# Antibody Fv substitutions against a Nitrospinaceae DnaJ domain-containing protein

Target (residues unprefixed): MIKTPYHVLELSPQASNDDIKKAYRKMASQYHPDRVNGEDEKTIAEAHSKFLEIQSAYQELGELRQF

Starting Fv (heavy H: and light L:, each numbered sequentially): VH: EVQLVQSGAEVKKPGSSVKVSCKASGYRFEYYRTNWVRQAPGQGLEWMGEIFAVLDKTFYAQKFQGRVTITADKSTSTAYMELSSLRSEDTAVYYCARLRGPGVDGYAMDYWGQGTTVTVSS VL: DIQMTQSPSSLSASVGDRVTITCRISENVSDDLAWYQQKPGKAPKLLIYAADNLEDGVPSRFSGSGSGTDFTLTISSLQPEDFATYYCQHNDFFSSTFGQGTKLEIK

All structures and effects on binding described here come from computation, with no experimental measurement behind them.

## Round 1: H:F52->L, H:G101->I, L:D32->E, L:F94->P

Together, these substitutions are expected to enhance affinity, and the result becomes the template. In CDR-H3, H:I101 packs against target H32, where glycine had no side chain to offer. In CDR-H2, the smaller H:L52 keeps Q55 but gives up F51.

The light chain loses contacts. L:E32 in CDR-L1 rests on R25 without the aspartate's salt bridge, and L:D31 also loses its bridge to R25. In CDR-L3, L:F94 lay against Q59, G62 and E63, whereas proline only grazes F67. Elsewhere, H:R28 gains a salt bridge to D34 and H:F59 meets Q59. No single substitution can be credited.

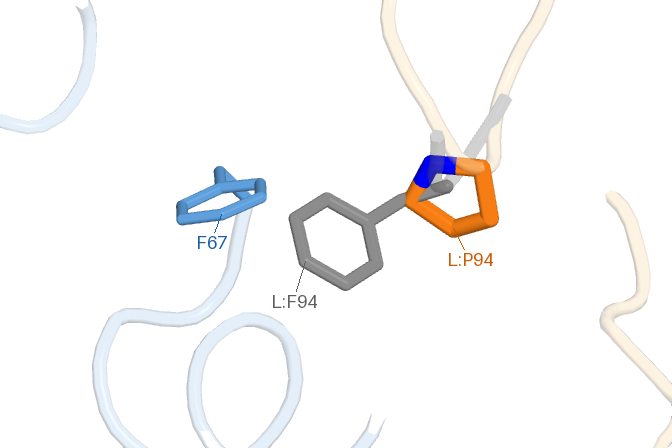
L:F94->P near F67, with the old binder laid onto the new pose; close-ups show old side chains in gray, new ones in orange and target residues in blue. Here and below, any dashes link polar atoms that lie close in one sampled model; only those that persist from model to model count as bonds in the text.

## Round 2: H:R28->Y, H:Y32->F, H:L52->V, L:D92->N

Predicted affinity falls sharply with this set, and the template stays. The variant cannot be placed reliably, so only the old contacts are informative. In CDR-H1, H:R28 pairs with D34 and hydrogen-bonds to N37, while H:Y32 hydrogen-bonds to D34. H:L52 packs on Q55, and L:D92 in CDR-L3 pairs with K21. Removing both charges and the H:Y32 hydroxyl plausibly costs too much polar bonding, though the effects cannot be separated.

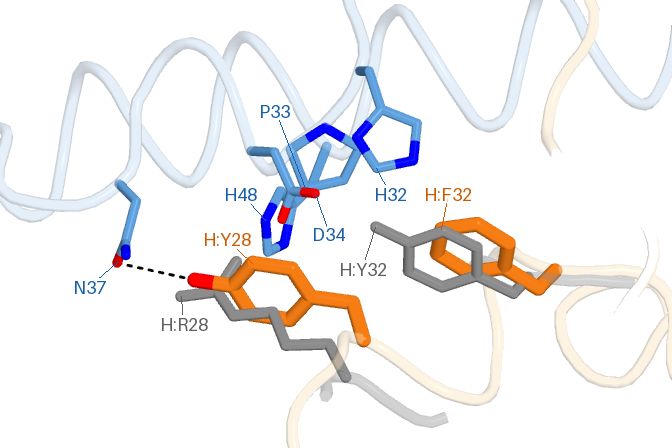
H:R28->Y and H:Y32->F with target H32, P33, D34, N37 and H48.

## Round 3: L:S30->P

L:S30->P leaves predicted affinity essentially unchanged and is not kept. The CDR-L1 serine only brushes D18 and R25, and proline has no lasting contact. This peripheral position seems to contribute little.

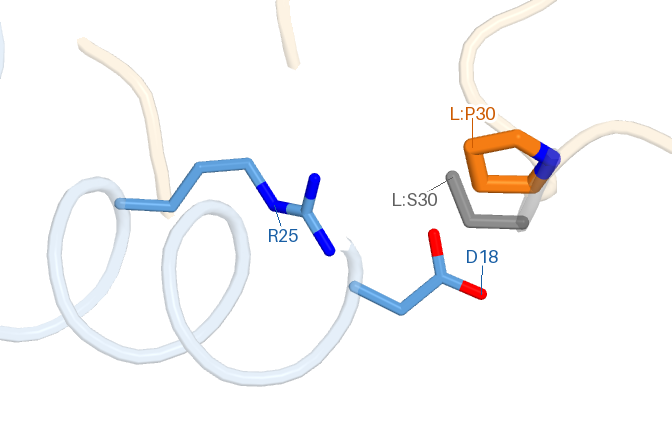
L:S30->P with D18 and R25.

## Round 4: H:E30->I, L:F93->H

Predicted affinity rises with this pair, which enters the template. Neither glutamate nor isoleucine at H:30 in CDR-H1 engages the target steadily. In CDR-L3, L:F93 packed on Y58 and Q59, while the more polar histidine only skims K21 and Y58. H:R28 gains packing on D34 but loses N37, and H:F59 leaves Q59. These contacts do not explain the improvement.

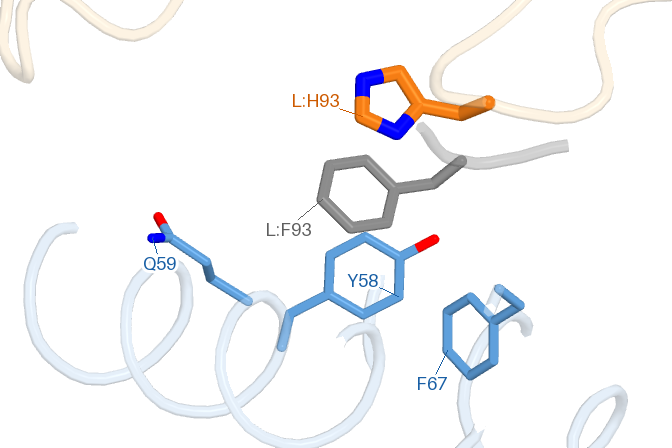
L:F93->H with Y58, Q59 and F67.

## Round 5: H:R33->T, H:L55->E

This combination is expected to reduce affinity greatly and is dropped. The model finds no dependable binding position. In the template, H:R33 reaches from CDR-H1 to hydrogen-bond with Y24 and Q55, and H:L55 in CDR-H2 packs on L52 and Q55. Threonine is probably too short for those bonds, and glutamate would put a charge beside a nonpolar leucine. Either or both could be responsible.

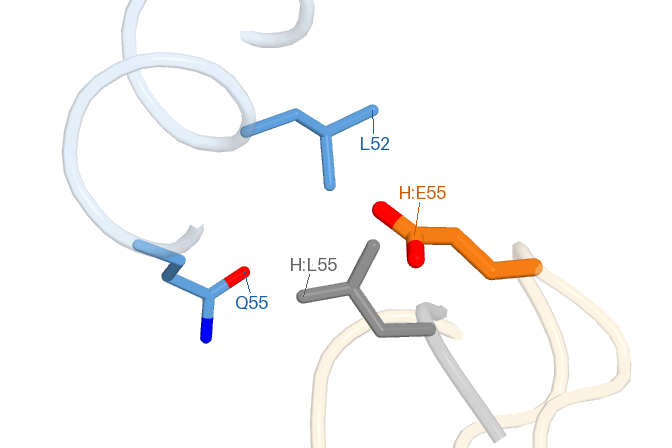
H:L55->E with L52 and Q55.

## Round 6: H:Y31->D

H:Y31->D alone brings a large fall in predicted affinity and is discarded. The CDR-H1 tyrosine packs among target H32, P33, H48 and F51, hydrogen-bonds to H48, and bonds through its backbone to H32. With aspartate, no credible complex emerges. A short, charged side chain presumably cannot fill this ring-lined site.

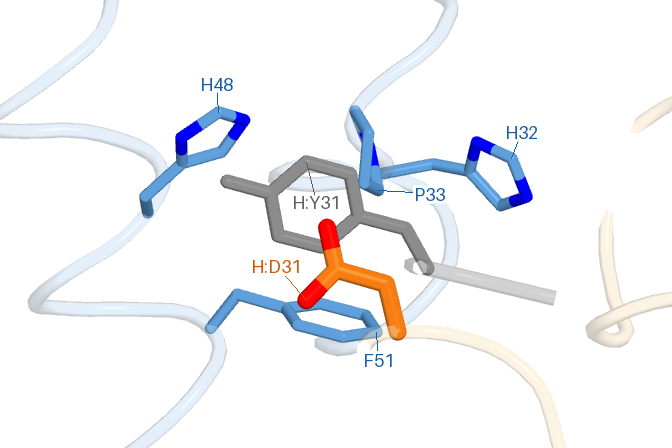
H:Y31->D with target H32, P33, H48 and F51.

## Round 7: H:I101->Q, H:D105->Y

Predicted affinity falls after these CDR-H3 substitutions, so neither is kept. H:I101 packs against S29, H32 and R35, of which the polar glutamine retains only H32. H:D105 forms a salt bridge with R35, while tyrosine finds no stable partner. Packing of H:R28 on D34 and H:P102 on R25 also disappears. A looser hold around R35 is a plausible cause, but it cannot be assigned to one substitution.

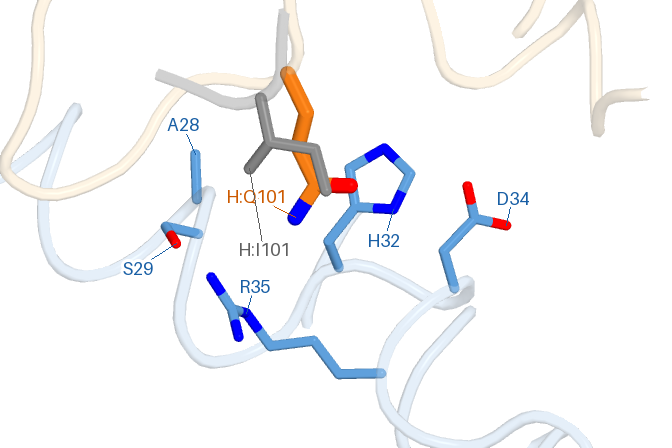
H:I101->Q with target A28, S29, H32, D34 and R35.

## Round 8: H:Y32->V

H:Y32->V is expected to reduce affinity, and the template is retained. Tyrosine packs on target H32 and D34 and hydrogen-bonds to D34. Valine, short and without a polar group, makes only glancing contact with them, which likely accounts for the loss.

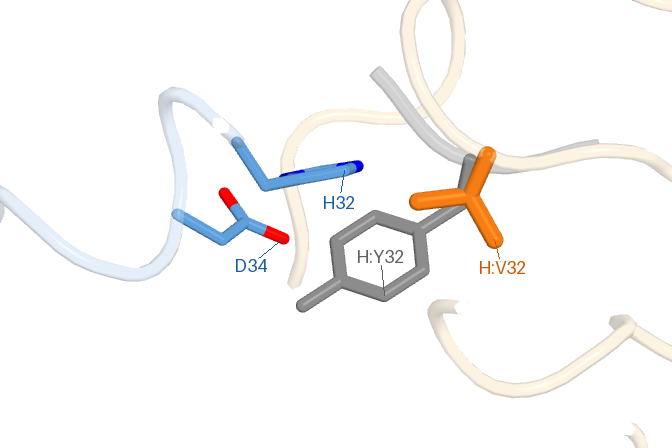
H:Y32->V with target H32 and D34.

## Round 9: H:Y32->H

With H:Y32->H, predicted affinity holds about level, and tyrosine stays. Histidine preserves both the packing on target H32 and the hydrogen bond to D34. Set beside valine, this suggests that the position needs a ring able to hydrogen-bond. The salt bridge from H:D105 to R35 vanishes at no evident cost, so it may be dispensable.

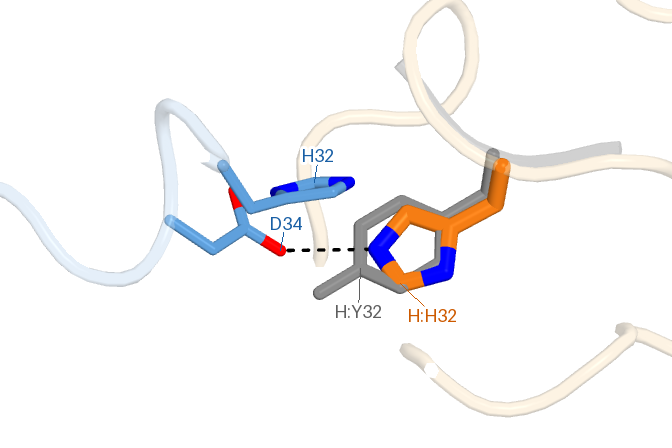
H:Y32->H with target H32 and D34.

## Round 10: H:R33->S

Predicted affinity falls with H:R33->S, which is not adopted. Arginine's hydrogen bonds to Y24 and Q55 are lost, and serine makes no lasting contact. H:R28 shifts its packing from D34 to P33. Serine can hydrogen-bond too, so the missing property is probably reach.

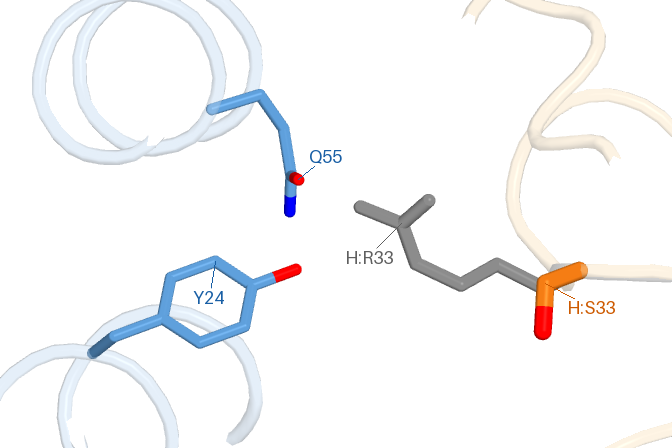
H:R33->S with Y24 and Q55.

## Round 11: H:L55->Q, H:P102->G

This pair makes little difference to predicted affinity, and the template stands. Glutamine at H:55 keeps leucine's contact with Q55 but not with L52. In CDR-H3, glycine trades proline's packing on R25 for a backbone hydrogen bond to S29. Both positions may be tolerant, or a gain may offset a loss.

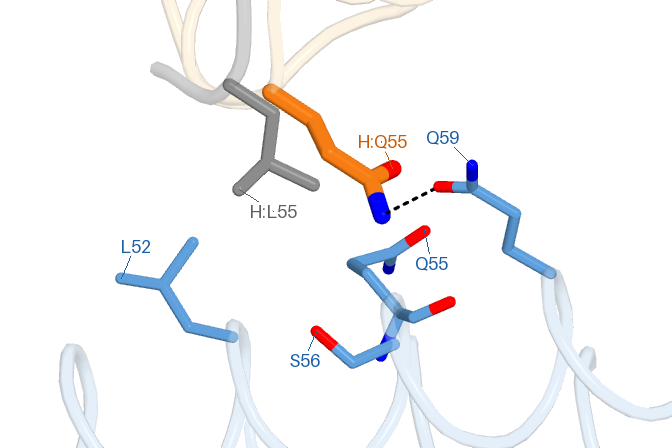
H:L55->Q with L52, Q55, S56 and Q59.

## Round 12: H:R33->G, H:Y107->R

These substitutions are expected to reduce affinity and are set aside. Glycine removes the H:R33 bonds to Y24 and Q55, as serine did. H:Y107 in CDR-H3 packs on R25, but arginine makes no steady contact, perhaps because the like charges repel. H:R28 regains its bond to N37. Since shortening H:R33 is already unfavorable alone, the effect of H:Y107->R remains uncertain.

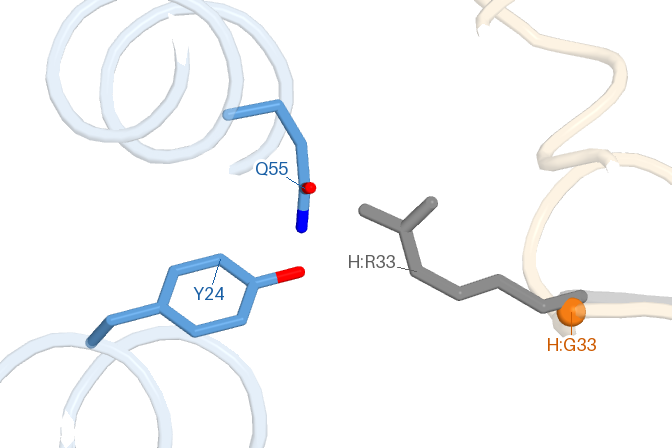
H:R33->G with Y24 and Q55.

## Round 13: H:V54->A

Predicted affinity rises markedly with H:V54->A, giving a new template. The CDR-H2 valine packed on F51 and L52, which alanine hardly reaches. Its neighbors gain, however: H:L55 now packs on S56, and H:T58 makes a backbone hydrogen bond to Q59. Farther off, H:R28 moves its packing from D34 to P33, and L:E32 leaves R25. The branched valine may have held the loop away from the target helix, with alanine letting it settle closer.

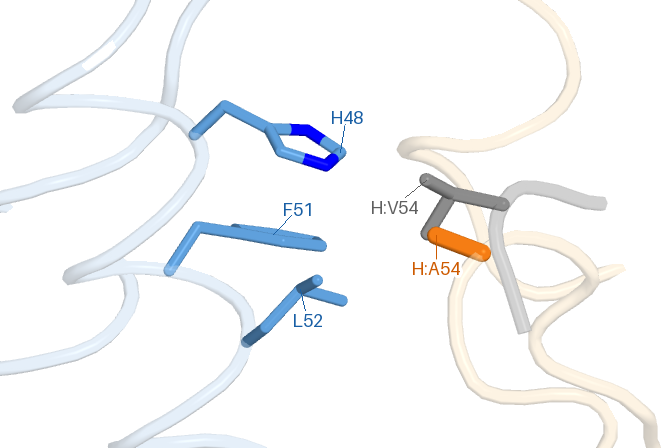
H:V54->A with H48, F51 and L52.

## Round 14: H:L55->N, H:T58->S, H:F59->N, H:D105->Q

A steep fall in predicted affinity follows this set, and it is not carried forward. In CDR-H2, asparagine at H:55 replaces packing on Q55 and S56 with faint contact to L52 and Q55. H:S58 lacks threonine's backbone bond to Q59, and H:N59 loses the aromatic packing on Y58 and Q59. Neither residue at H:105 holds the target in this setting.

L:E32, L:D92 and L:H93 gain packing on R25, K21 and Y24, respectively, although L:H93 loses a hydrogen bond to Y58. The smaller CDR-H2 side chains probably release the helix, but their individual shares are unknown.

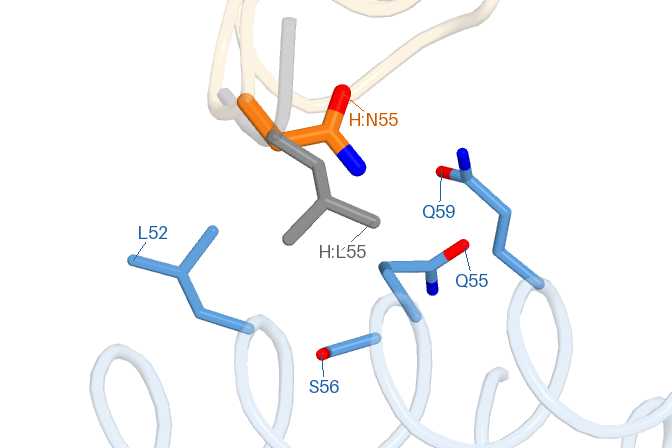
H:L55->N with L52, Q55, S56 and Q59.

## Round 15: H:R28->T

H:R28->T is expected to reduce affinity substantially, so arginine stays. It packs on P33, hydrogen-bonds to that residue's backbone and forms a salt bridge with D34. Threonine keeps none of this. Length and positive charge both appear to suit this target loop.

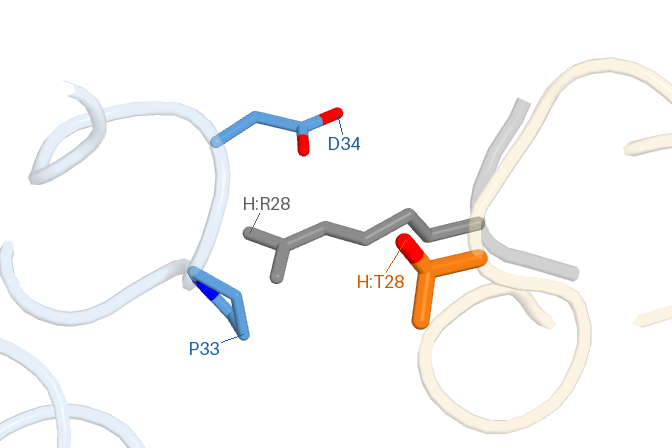
H:R28->T with P33 and D34.

## Final design and target preferences

The best design is the round 13 template, carrying H:E30->I, H:F52->L, H:V54->A, H:G101->I, L:D32->E, L:F93->H and L:F94->P. Its predicted affinity is far above that of the starting Fv, and its modelled interface is moderately confident.

Final Fv: VH: EVQLVQSGAEVKKPGSSVKVSCKASGYRFIYYRTNWVRQAPGQGLEWMGEILAALDKTFYAQKFQGRVTITADKSTSTAYMELSSLRSEDTAVYYCARLRIPGVDGYAMDYWGQGTTVTVSS VL: DIQMTQSPSSLSASVGDRVTITCRISENVSDELAWYQQKPGKAPKLLIYAADNLEDGVPSRFSGSGSGTDFTLTISSLQPEDFATYYCQHNDHPSSTFGQGTKLEIK

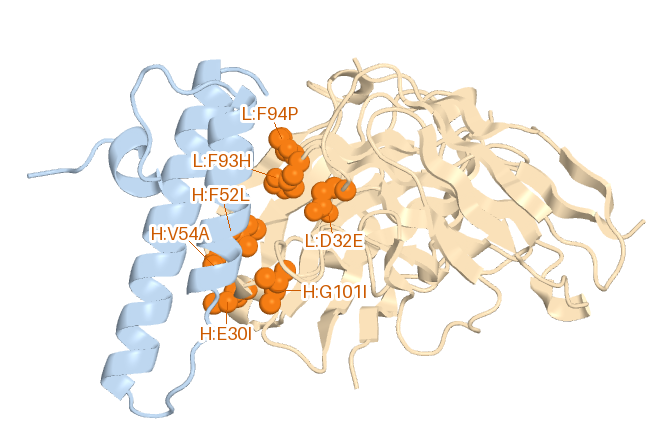
The final complex, with the target in pale blue, the binder in pale orange and side chains that differ from the start as orange spheres.

The predictions favor a binder anchored by CDR-H1. It presents a long, positive H:R28 to P33 and D34, an aromatic H:Y31 to the site around H48 and F51, tyrosine or histidine at H:32 to D34, and a far-reaching hydrogen-bond donor, H:R33, to Y24 and Q55.

In CDR-H2, they favor a small alanine at H:54 beside F51 and L52. Evidence from combined substitutions also supports keeping H:L55, H:T58 and H:F59 along the helix from Q55 to Q59, nonpolar H:I101 against target H32 and R35, and acidic L:D92 opposite K21.

The changes to avoid are shortening the CDR-H1 anchors, placing an acid at H:31 and stripping the CDR-H2 packing surface. Extra bulk is not always preferred, since the clearest predicted gain from a single substitution comes from a smaller side chain.